# Antibody Fv variants against a thioredoxin-like fold protein

The target was a thioredoxin-like fold domain-containing protein from a marine sediment metagenome.

Target sequence: MKPNKVSITIISIPDCPPCDKLKIIIDDLLANNKFLKKYVTEVSIKRFSKKHNEFPVFQIYNNETGNLVYEVIGCYGQATVFWKLIKWIMPNGK

Starting Fv, with the heavy chain (HC) and light chain (LC) each numbered sequentially: VH: QVQLQESGGGLVNLGGSMTLSCVASGFNFERFRMSWVRQTPEKTLELVAAIDPEDGTQYYPDTLKGRVTISRDNAKKTLYLQMSSLNFEDTALYYCARAAPQQRYIAYWGQGTTVTVSS VL: DIELTQSPPSLPVSLGDQVSISCRSSQSLLDSKGNNQLHWYLQKPGQSPKLVIYKASDLESGVPDRFSGSGSGTDFTLKISRVAAEDLGLYFCSQSYTNLSTFGSGTKLEIK

The two are predicted to dock like this:
């Protein structure tokens, strides 16, 4: 089982402190963890989603297939974000 | 598994026209930038056309603008290249290519389909 | 158009050699996000090109760690620490700084 490369999207709105906090958490994780930095290849911020009315929205995409594999609303702590990234980088086996 | 299958190559007459197709599977076709890149007999690689996901913005080198059209059919997961006014310099192996997510650089290439222009 | 100058055009080697391939750009490929939009491809004989290194130094999935990439701005290097038989073929650099990607002229890595 080889690890998957993934991409993160944060759906945000203007003047959203929890959106800013989530971005900081993700940037800090990637700066301090070489494994995550290797397998999280893109972090994007998107504005204004008609599908969502609560923010932030944290999304993980599989790079090979382009499929949305995880989506949650809200800003969770660093440990939760870390383990969600690990789950979808290594979904089967490890 | 990402797969790109080109077709539509072959022998074409000088000044003629052709359409190449690329059927894609194993990924969300509509979410990726796609392109056609050709390899000449001298092994030189040249971008022929690119098309963005979502809004479908098309890009062409100035030297090919006006006689090449890229298009995509997301329902059929198929990429197309139409070429007209073919000349000998269009003789090449034509690759269908998929970019990396949210990037312009190519991450996957098809096997290619050969176009030979003859008089 | 952004011109990419590769050198050398041909690189005869013995298996186990350390090799370097150079790519120089006519303008800086460092974008506003701090990424160098320079990539390396290997075309093995009879095969399509395959991505080896993206954004100057990041290894694509499945690429052995004997491959490395370095450089920034206009000057870039691909290095192979111990050439294996499966590394032989035609190497291209490519830029994606613009929407109209261009390619270097290629470096043929072959047994002398």
């Amino acid at each position: 089982m080889k690890p998957n490369k993934v991409s993160i999207t944060i759906i945000s709105i203007p003047d959203c402190p929890p959106c800013d906090k989530l971005k900081i958490i993700i940037d800090d994780l990637l700066a301090n963890n070489k494994f995550l930095k290797k397998y999280v290849t893109e972090v994007s911020i998107k504005r204004f989603s008609k599908k969502h009315n609560e923010f932030p929205v944290f999304q993980i995409y599989n790079n090979e297939t382009g499929n949305l594999v995880y989506e949650v609303i809200g800003c969770y702590g660093q440990a939760t974000v870390f383990w969600k990234l690990i789950k979808w980088i290594m979904p089967n086996g490890k | 598994q990402v797969q790109l299958q080109e077709s539509g190559g072959g022998l074409v007459n000088l000044g003629g026209s052709m359409t190449l197709s690329c059927v894609a599977s194993g990924f969300n076709f509509e979410r990726f930038r796609m392109s056609w890149v050709r390899q000449t007999p001298e092994k030189t690689l040249e971008l022929v056309a690119a098309i963005d996901p979502e809004d479908g913005t098309q890009y062409y080198p100035d030297t090919l603008k006006g006689r090449v059209t890229i298009s995509r059919d997301n329902a059929k997961k198929t990429l197309y290249l139409q070429m007209s006014s073919l000349n000998f310099e269009d003789t090449a192996l034509y690759y269908c290519a998929r970019a990396a997510p949210q990037q312009r650089y190519i991450a996957y290439w098809g096997q290619g389909t050969t176009v030979t222009v003859s008089s | 158009d952004i011109e990419l100058t590769q050198s050398p055009p041909s690189l005869p080697v013995s298996l186990g050699d350390q090799v370097s391939i150079s790519c120089r750009s006519s303008q800086s490929l460092l974008d506003s996000k701090g990424n160098n939009q320079l990539h390396w491809y290997l075309q093995k004989p009879g095969q399509s090109p395959k991505l080896v290194i993206y954004k100057a130094s990041d290894l694509e999935s499945g690429v052995p760690d004997r491959f490395s990439g370095s450089g920034s701005g206009t000057d870039f290097t691909l290095k192979i620490s111990r050439v294996a038989a499966e590394d032989l073929g035609l190497y291209f650099c490519s830029q994606s700084y613009t929407n109209l990607s261009t390619f270097g002229s290629g470096t043929k890595l072959e047994i002398k």

All structures and outcomes below were predicted by computation, and none was measured.

## 1. HC Gln102→Gly

The first change was HC Gln102→Gly, and predicted binding worsened. In the starting design, this CDR-H3 glutamine formed a hydrogen bond with target Ser44. Glycine has no side chain to offer and makes a loop more flexible, either of which might have mattered in this background. The variant could not be placed reliably on the target, so the cause remained uncertain and the starting design stayed the current lead.

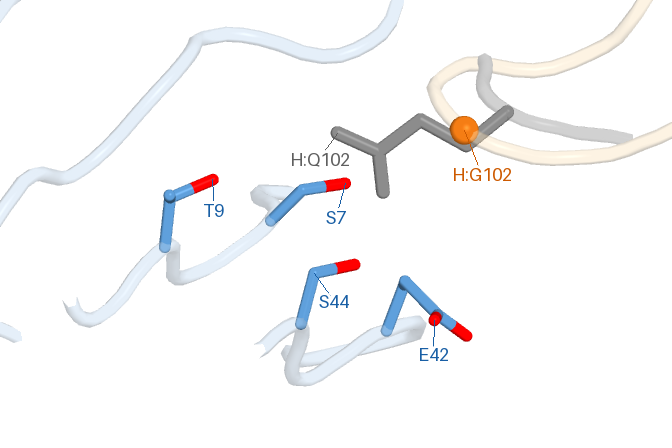
HC Gln102→Gly, with the old side chain in gray, the new one in orange, and target Ser7, Thr9, Glu42 and Ser44 in blue. Throughout, dashed lines are the polar contacts of just the one model drawn; a bond that most other predictions lack is treated as absent in the text.

## 2. HC Pro101→Phe

The HC Pro101→Phe variant's affinity was estimated to be far higher than that of the current lead. Proline at this CDR-H3 position had rested against target Asn63 alone. Phenylalanine kept that contact and also reached Ser7 and Tyr61 on the target's strands and Gly66 in the adjoining loop. Its broad, nonpolar ring probably covered a surface that proline was too small to span.

Elsewhere, HC Arg31 no longer sat near the like charge of target Lys46, which may have helped. Two hydrogen bonds disappeared, from HC Gln102 to target Ser44 and from HC Gln103 to target Glu42, but the gain evidently outweighed them. This variant became the current lead.

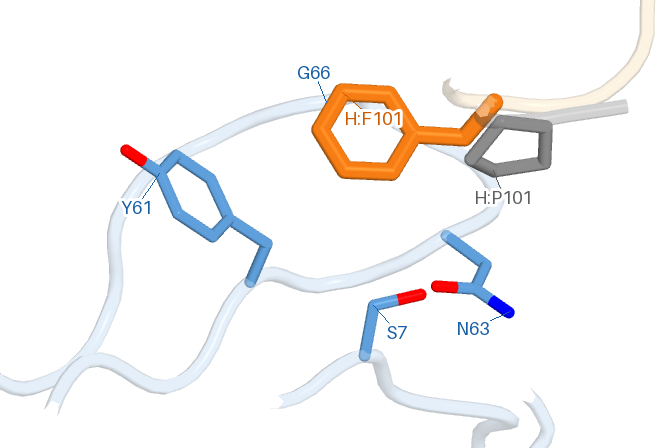
HC Pro101→Phe with target Ser7, Tyr61, Asn63 and Gly66.

## 3. HC Asn28→His and Gln103→Thr

HC Asn28→His and Gln103→Thr were assessed together, and the verdict was a predicted gain. In CDR-H1, histidine behaved as asparagine had, lying against target Gly66 and sharing a backbone-to-backbone hydrogen bond with Thr65. In CDR-H3, the shorter, branched threonine settled against target Glu42, which glutamine had only grazed.

Nearby, HC Gln102 formed hydrogen bonds with target Thr9 and Ser44, and LC Lys55 gained one to the backbone of target Thr41, while LC Lys33 lost its salt bridge with target Glu42. A better fit around Glu42 was a plausible explanation, though neither change could be credited alone. Both were carried forward.

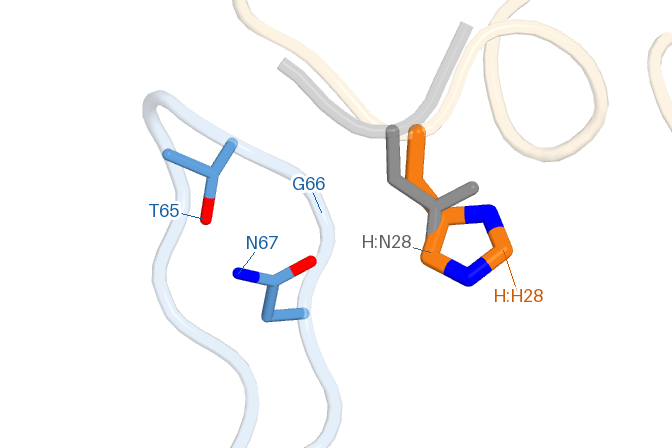
HC Asn28→His with target Thr65, Gly66 and Asn67.

## 4. HC Gly26→Glu, Phe101→Tyr and Tyr108→Asn

Taken together, HC Gly26→Glu, Phe101→Tyr and Tyr108→Asn appeared to disfavor predicted binding strongly. Position 26, in CDR-H1, brushed target Thr65 before and after. Tyrosine at 101 met the same target residues as phenylalanine, and asparagine at 108, in CDR-H3, gave up only a faint contact with target Glu64.

These contacts did not explain so large a loss. An awkwardly buried hydroxyl, an added negative charge near target Glu64, or weaker support for CDR-H3 were all possible. None of the changes was kept.

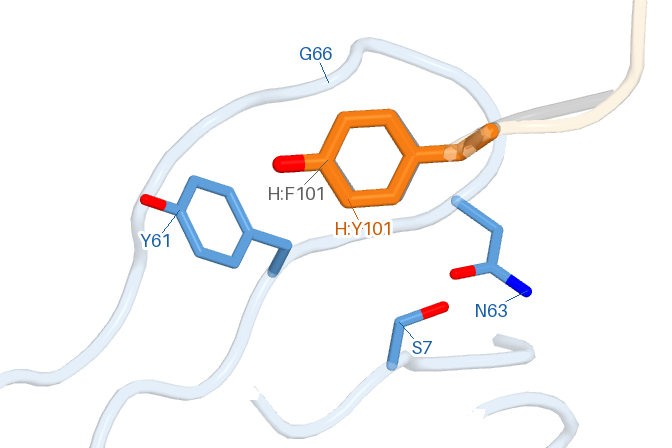
HC Phe101→Tyr with target Ser7, Tyr61, Asn63 and Gly66.

## 5. HC Gln58→Thr and Ala99→Ser

With HC Gln58→Thr and Ala99→Ser, predicted binding held about level. Neither position 58 in CDR-H2 nor position 99 in CDR-H3 touched the target consistently, before or after. The new hydroxyl groups apparently found no partner there, and the current lead was retained.

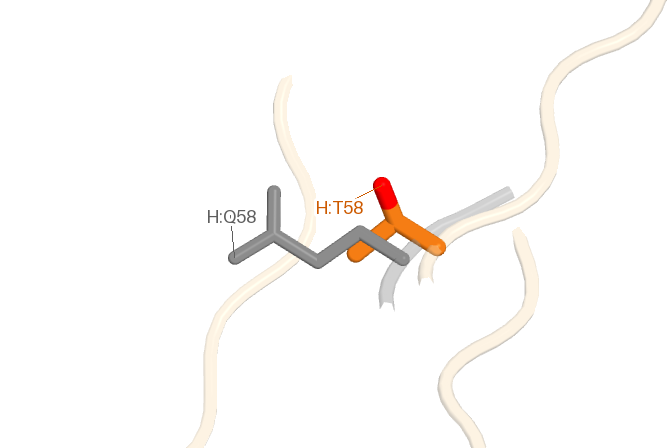
HC Gln58→Thr, with no target residue close enough to be shown.

## 6. HC Phe101→Val and LC Leu59→Phe

The variant combining HC Phe101→Val and LC Leu59→Phe had a lower estimated affinity than the current lead. Valine kept only target Asn63, giving up Ser7, Tyr61 and Gly66. In CDR-L2, phenylalanine preserved the hydrogen bond from position 59 to target Lys5, which used the binder's backbone.

HC Arg98 gained a hydrogen bond to the backbone of target Asn63, but this did not compensate. The shorter reach at HC 101 was the likelier cause, although the pairing left that unproven. Both changes were dropped.

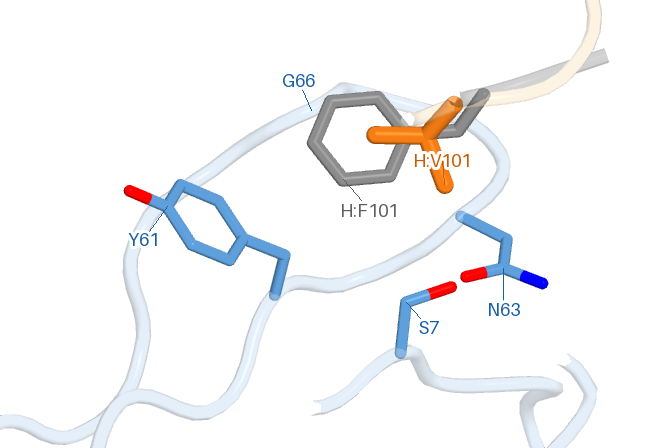
HC Phe101→Val with target Ser7, Tyr61, Asn63 and Gly66.

## 7. HC Phe27→Leu

For HC Phe27→Leu, the computed verdict was a loss. The CDR-H1 phenylalanine had packed against target Thr65, whereas leucine only skimmed Thr65 and Asn67. Neighboring HC His28 also lost its backbone hydrogen bond with Thr65. The ring therefore seemed both to supply a contact and to hold CDR-H1 in position against the target loop. Phe27 was retained.

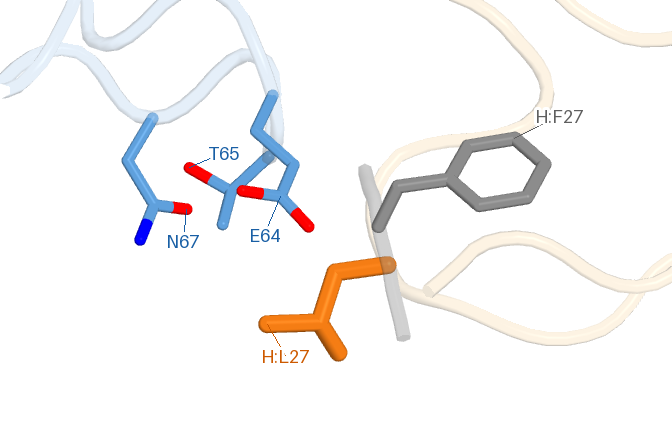
HC Phe27→Leu with target Glu64, Thr65 and Asn67.

## 8. HC Arg31→Gln

Taken on its own, HC Arg31→Gln appeared to weaken modelled binding. This CDR-H1 arginine had lain against target Tyr61 and donated a hydrogen bond to the backbone of Gly66. Glutamine made only glancing contact with either. HC His28 also stopped packing on target Gly66, while LC Tyr54 picked up a contact with target Thr41.

Arginine's length and flat, charged tip probably let it engage an aromatic ring and a backbone carbonyl at once, which the shorter amide could not. The current lead stood.

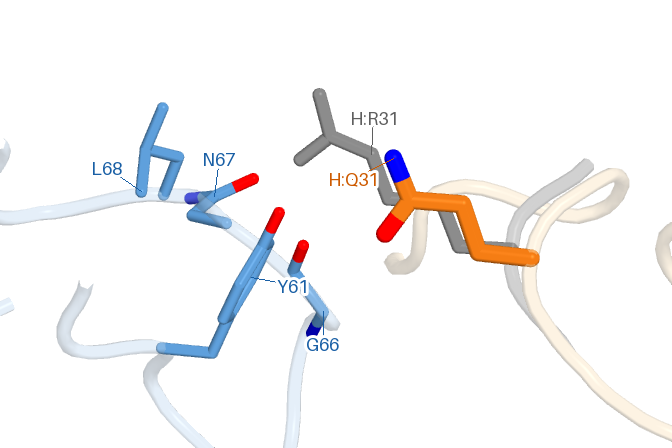
HC Arg31→Gln with target Tyr61, Gly66, Asn67 and Leu68.

## 9. HC Phe101→Arg

The next change was HC Phe101→Arg, and predicted binding worsened sharply. Arginine still packed against target Tyr61 and Asn63 and formed a hydrogen bond with Ser7, but it lost Gly66. Length alone was therefore not enough. A flexible, charged side chain likely paid more for leaving water than the hydrogen bond returned, and fitted less closely than a rigid ring. Phe101 stayed.

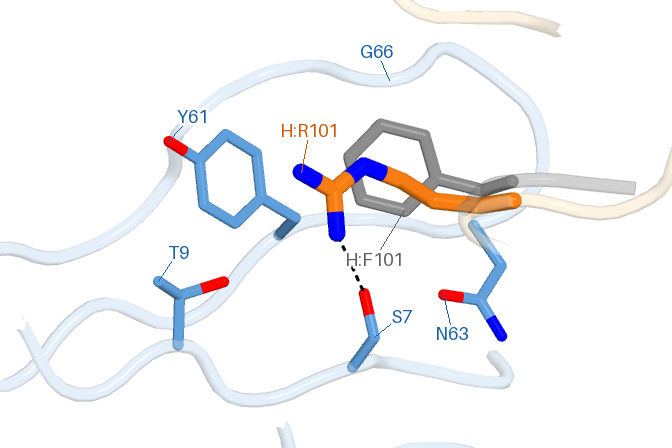
HC Phe101→Arg with target Ser7, Thr9, Tyr61, Asn63 and Gly66.

## 10. HC Phe32→Ala

The HC Phe32→Ala variant's affinity was estimated to be far below that of the current lead. The CDR-H1 ring had covered target Thr65 and Gly66, and alanine kept no lasting contact. HC Phe101 also lost touch with target Ser7, suggesting that Phe32 helped to seat it. The hydrogen bond from HC Arg98 to the target Asn63 backbone reappeared, again without rescuing the variant, and the change was discarded.

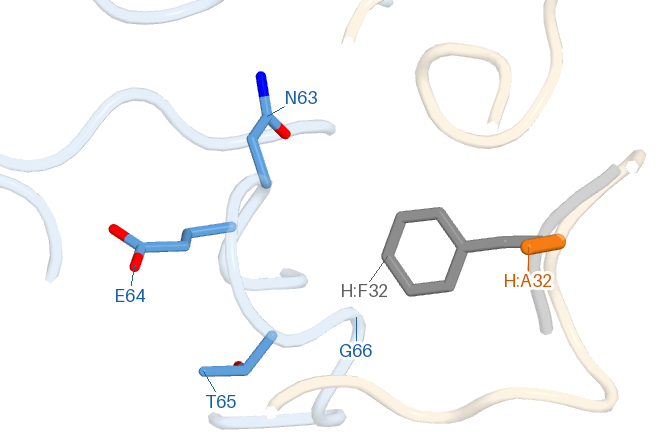
HC Phe32→Ala with target Asn63, Glu64, Thr65 and Gly66.

## 11. HC Gly26→Asn, Asp52→Glu and Gln102→Gly

HC Gly26→Asn, Asp52→Glu and Gln102→Gly were assessed as a set, and the verdict was a predicted gain. Position 26 still only brushed target Thr65, and position 52 in CDR-H2 remained without a steady contact. Glycine at 102 gave up hydrogen bonds to target Thr9 and Ser44, leaving a light touch on Glu42.

The contacts did not account for the improvement. Gln102→Gly had been unfavorable in the starting design, so its effect may have depended on its neighbors, now Phe101 and Thr103, or the other changes may have outweighed it. All three entered the current lead.

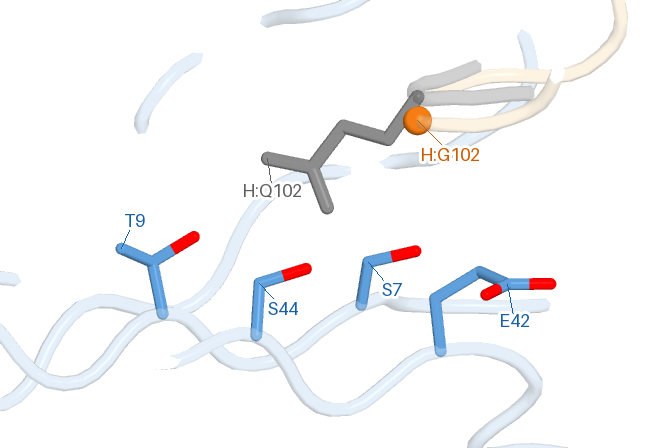
HC Gln102→Gly with target Ser7, Thr9, Glu42 and Ser44.

## 12. HC His28→Asn, Phe101→Pro and Thr103→Gln

Together, HC His28→Asn, Phe101→Pro and Thr103→Gln, all returns to the starting residues, appeared to reduce predicted binding greatly. Asparagine kept the hydrogen bonds to target Thr65 and Asn67 and added one to the Gly66 backbone. Glutamine hydrogen-bonded to target Glu42 where threonine had packed, and HC Arg98 again reached the target Asn63 backbone.

Proline, however, touched only target Asn63, and LC Lys55 lost both its bond to target Thr41 and its salt bridge with Glu42. Given variant 2, removal of the ring probably explained much of the loss. The current lead was unchanged.

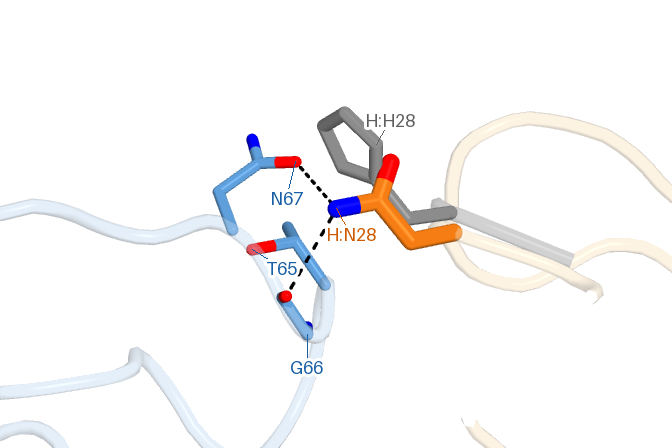
HC His28→Asn with target Thr65, Gly66 and Asn67.

## 13. HC Asn26→Ser

After HC Asn26→Ser, computed binding stayed about the same. Both residues made only marginal contact with target Thr65, so this edge position seemed to accept either small polar side chain. Asn26 was kept.

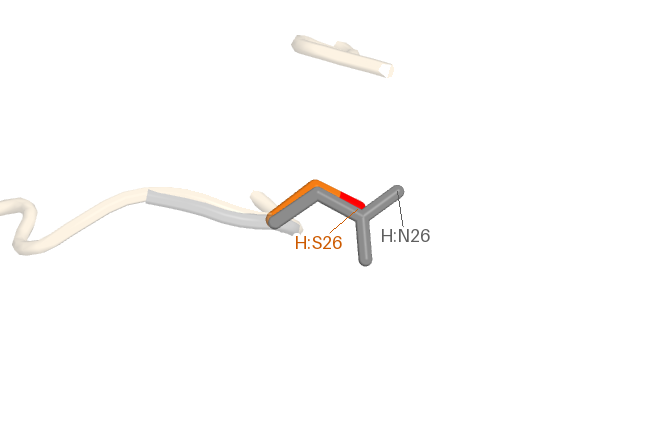
HC Asn26→Ser, with no target residue near enough to be drawn.

## 14. HC Gln58→Thr and LC Asp58→Asn

The variant with HC Gln58→Thr and LC Asp58→Asn had an estimated affinity close to that of the current lead. Neither position engaged the target steadily in either form. The negative charge removed from CDR-L2 had apparently mattered little, and neither change was adopted.

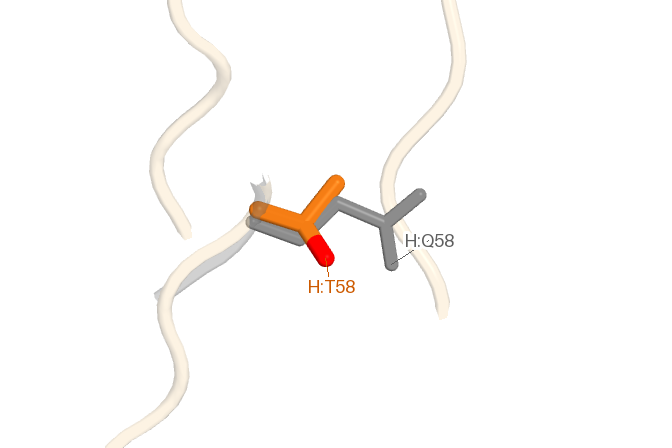
HC Gln58→Thr, with no target residue in range to be drawn.

## 15. HC Asn26→Asp, Phe32→Tyr and Phe101→Leu

For HC Asn26→Asp, Phe32→Tyr and Phe101→Leu, the predicted verdict was a loss. Aspartate grazed target Thr65 as asparagine had. Tyrosine preserved the packing on target Thr65 and Gly66 and added hydrogen bonds to the backbone of Asn63, Glu64 and Gly66. Leucine held target Tyr61 and Asn63 but missed Ser7 and Gly66.

Reduced coverage at 101 fitted the earlier results, though the new charge or hydroxyl could also have contributed. Tyr32's own value remained unresolved, and the set was not kept.

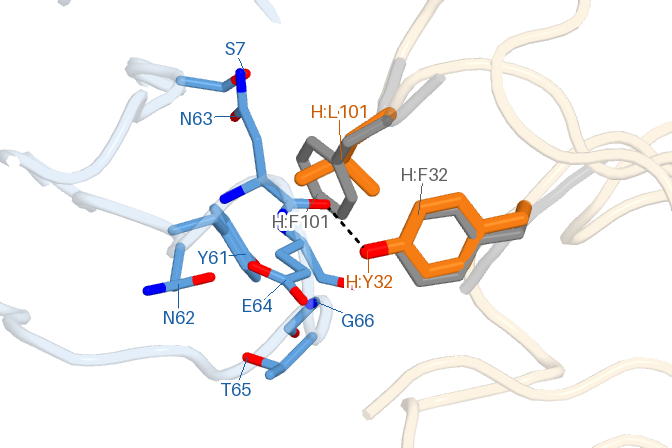
HC Phe101→Leu and Phe32→Tyr with target Ser7, Tyr61 and the Asn62 to Gly66 stretch.

## The final design

Variant 11 was the best overall. It carried HC Gly26→Asn, Asn28→His, Asp52→Glu, Pro101→Phe, Gln102→Gly and Gln103→Thr, with the LC unchanged. Its predicted binding was far better than that of the starting design, and its modelled interface was of moderate confidence.

Final sequence: VH: QVQLQESGGGLVNLGGSMTLSCVASNFHFERFRMSWVRQTPEKTLELVAAIEPEDGTQYYPDTLKGRVTISRDNAKKTLYLQMSSLNFEDTALYYCARAAFGTRYIAYWGQGTTVTVSS VL: DIELTQSPPSLPVSLGDQVSISCRSSQSLLDSKGNNQLHWYLQKPGQSPKLVIYKASDLESGVPDRFSGSGSGTDFTLKISRVAAEDLGLYFCSQSYTNLSTFGSGTKLEIK

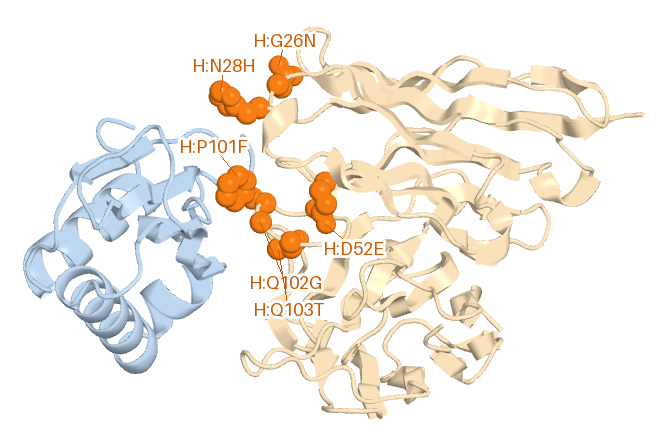
The final complex, with the target in pale blue, the binder in pale orange, and side chains that differ from the start as orange spheres.

## What the predictions favored

Above all, the predictions favored a large, nonpolar ring at HC 101, spanning target Ser7, Tyr61, Asn63 and Gly66. Proline and arginine were each much poorer than phenylalanine. Variants with valine, leucine or tyrosine also lost ground, though always alongside other changes.

The target loop from Asn63 to Asn67 was best served by aromatic side chains at HC 27 and 32 and by arginine at HC 31, which linked target Tyr61 with Gly66. Shrinking any of them was unfavorable. Backbone hydrogen bonds completed this region, joining HC His28 to target Thr65 and HC Arg98 to the main chain of target Glu64.

Around that core, the final model paired LC Lys55 with target Glu42 and Thr41, HC Thr103 with target Glu42, and HC Glu54 with target Lys46. LC Tyr54 and the LC Leu59 backbone held target Lys5. Most of these contacts were never tested in isolation. The conservative changes tried at HC 26, 58 and 99 and at LC 58 offered little, although both variants with an acidic residue at HC 26 fared worse. Overall, the predictions favored preserving close aromatic packing and disfavored trading it for extra hydrogen bonds.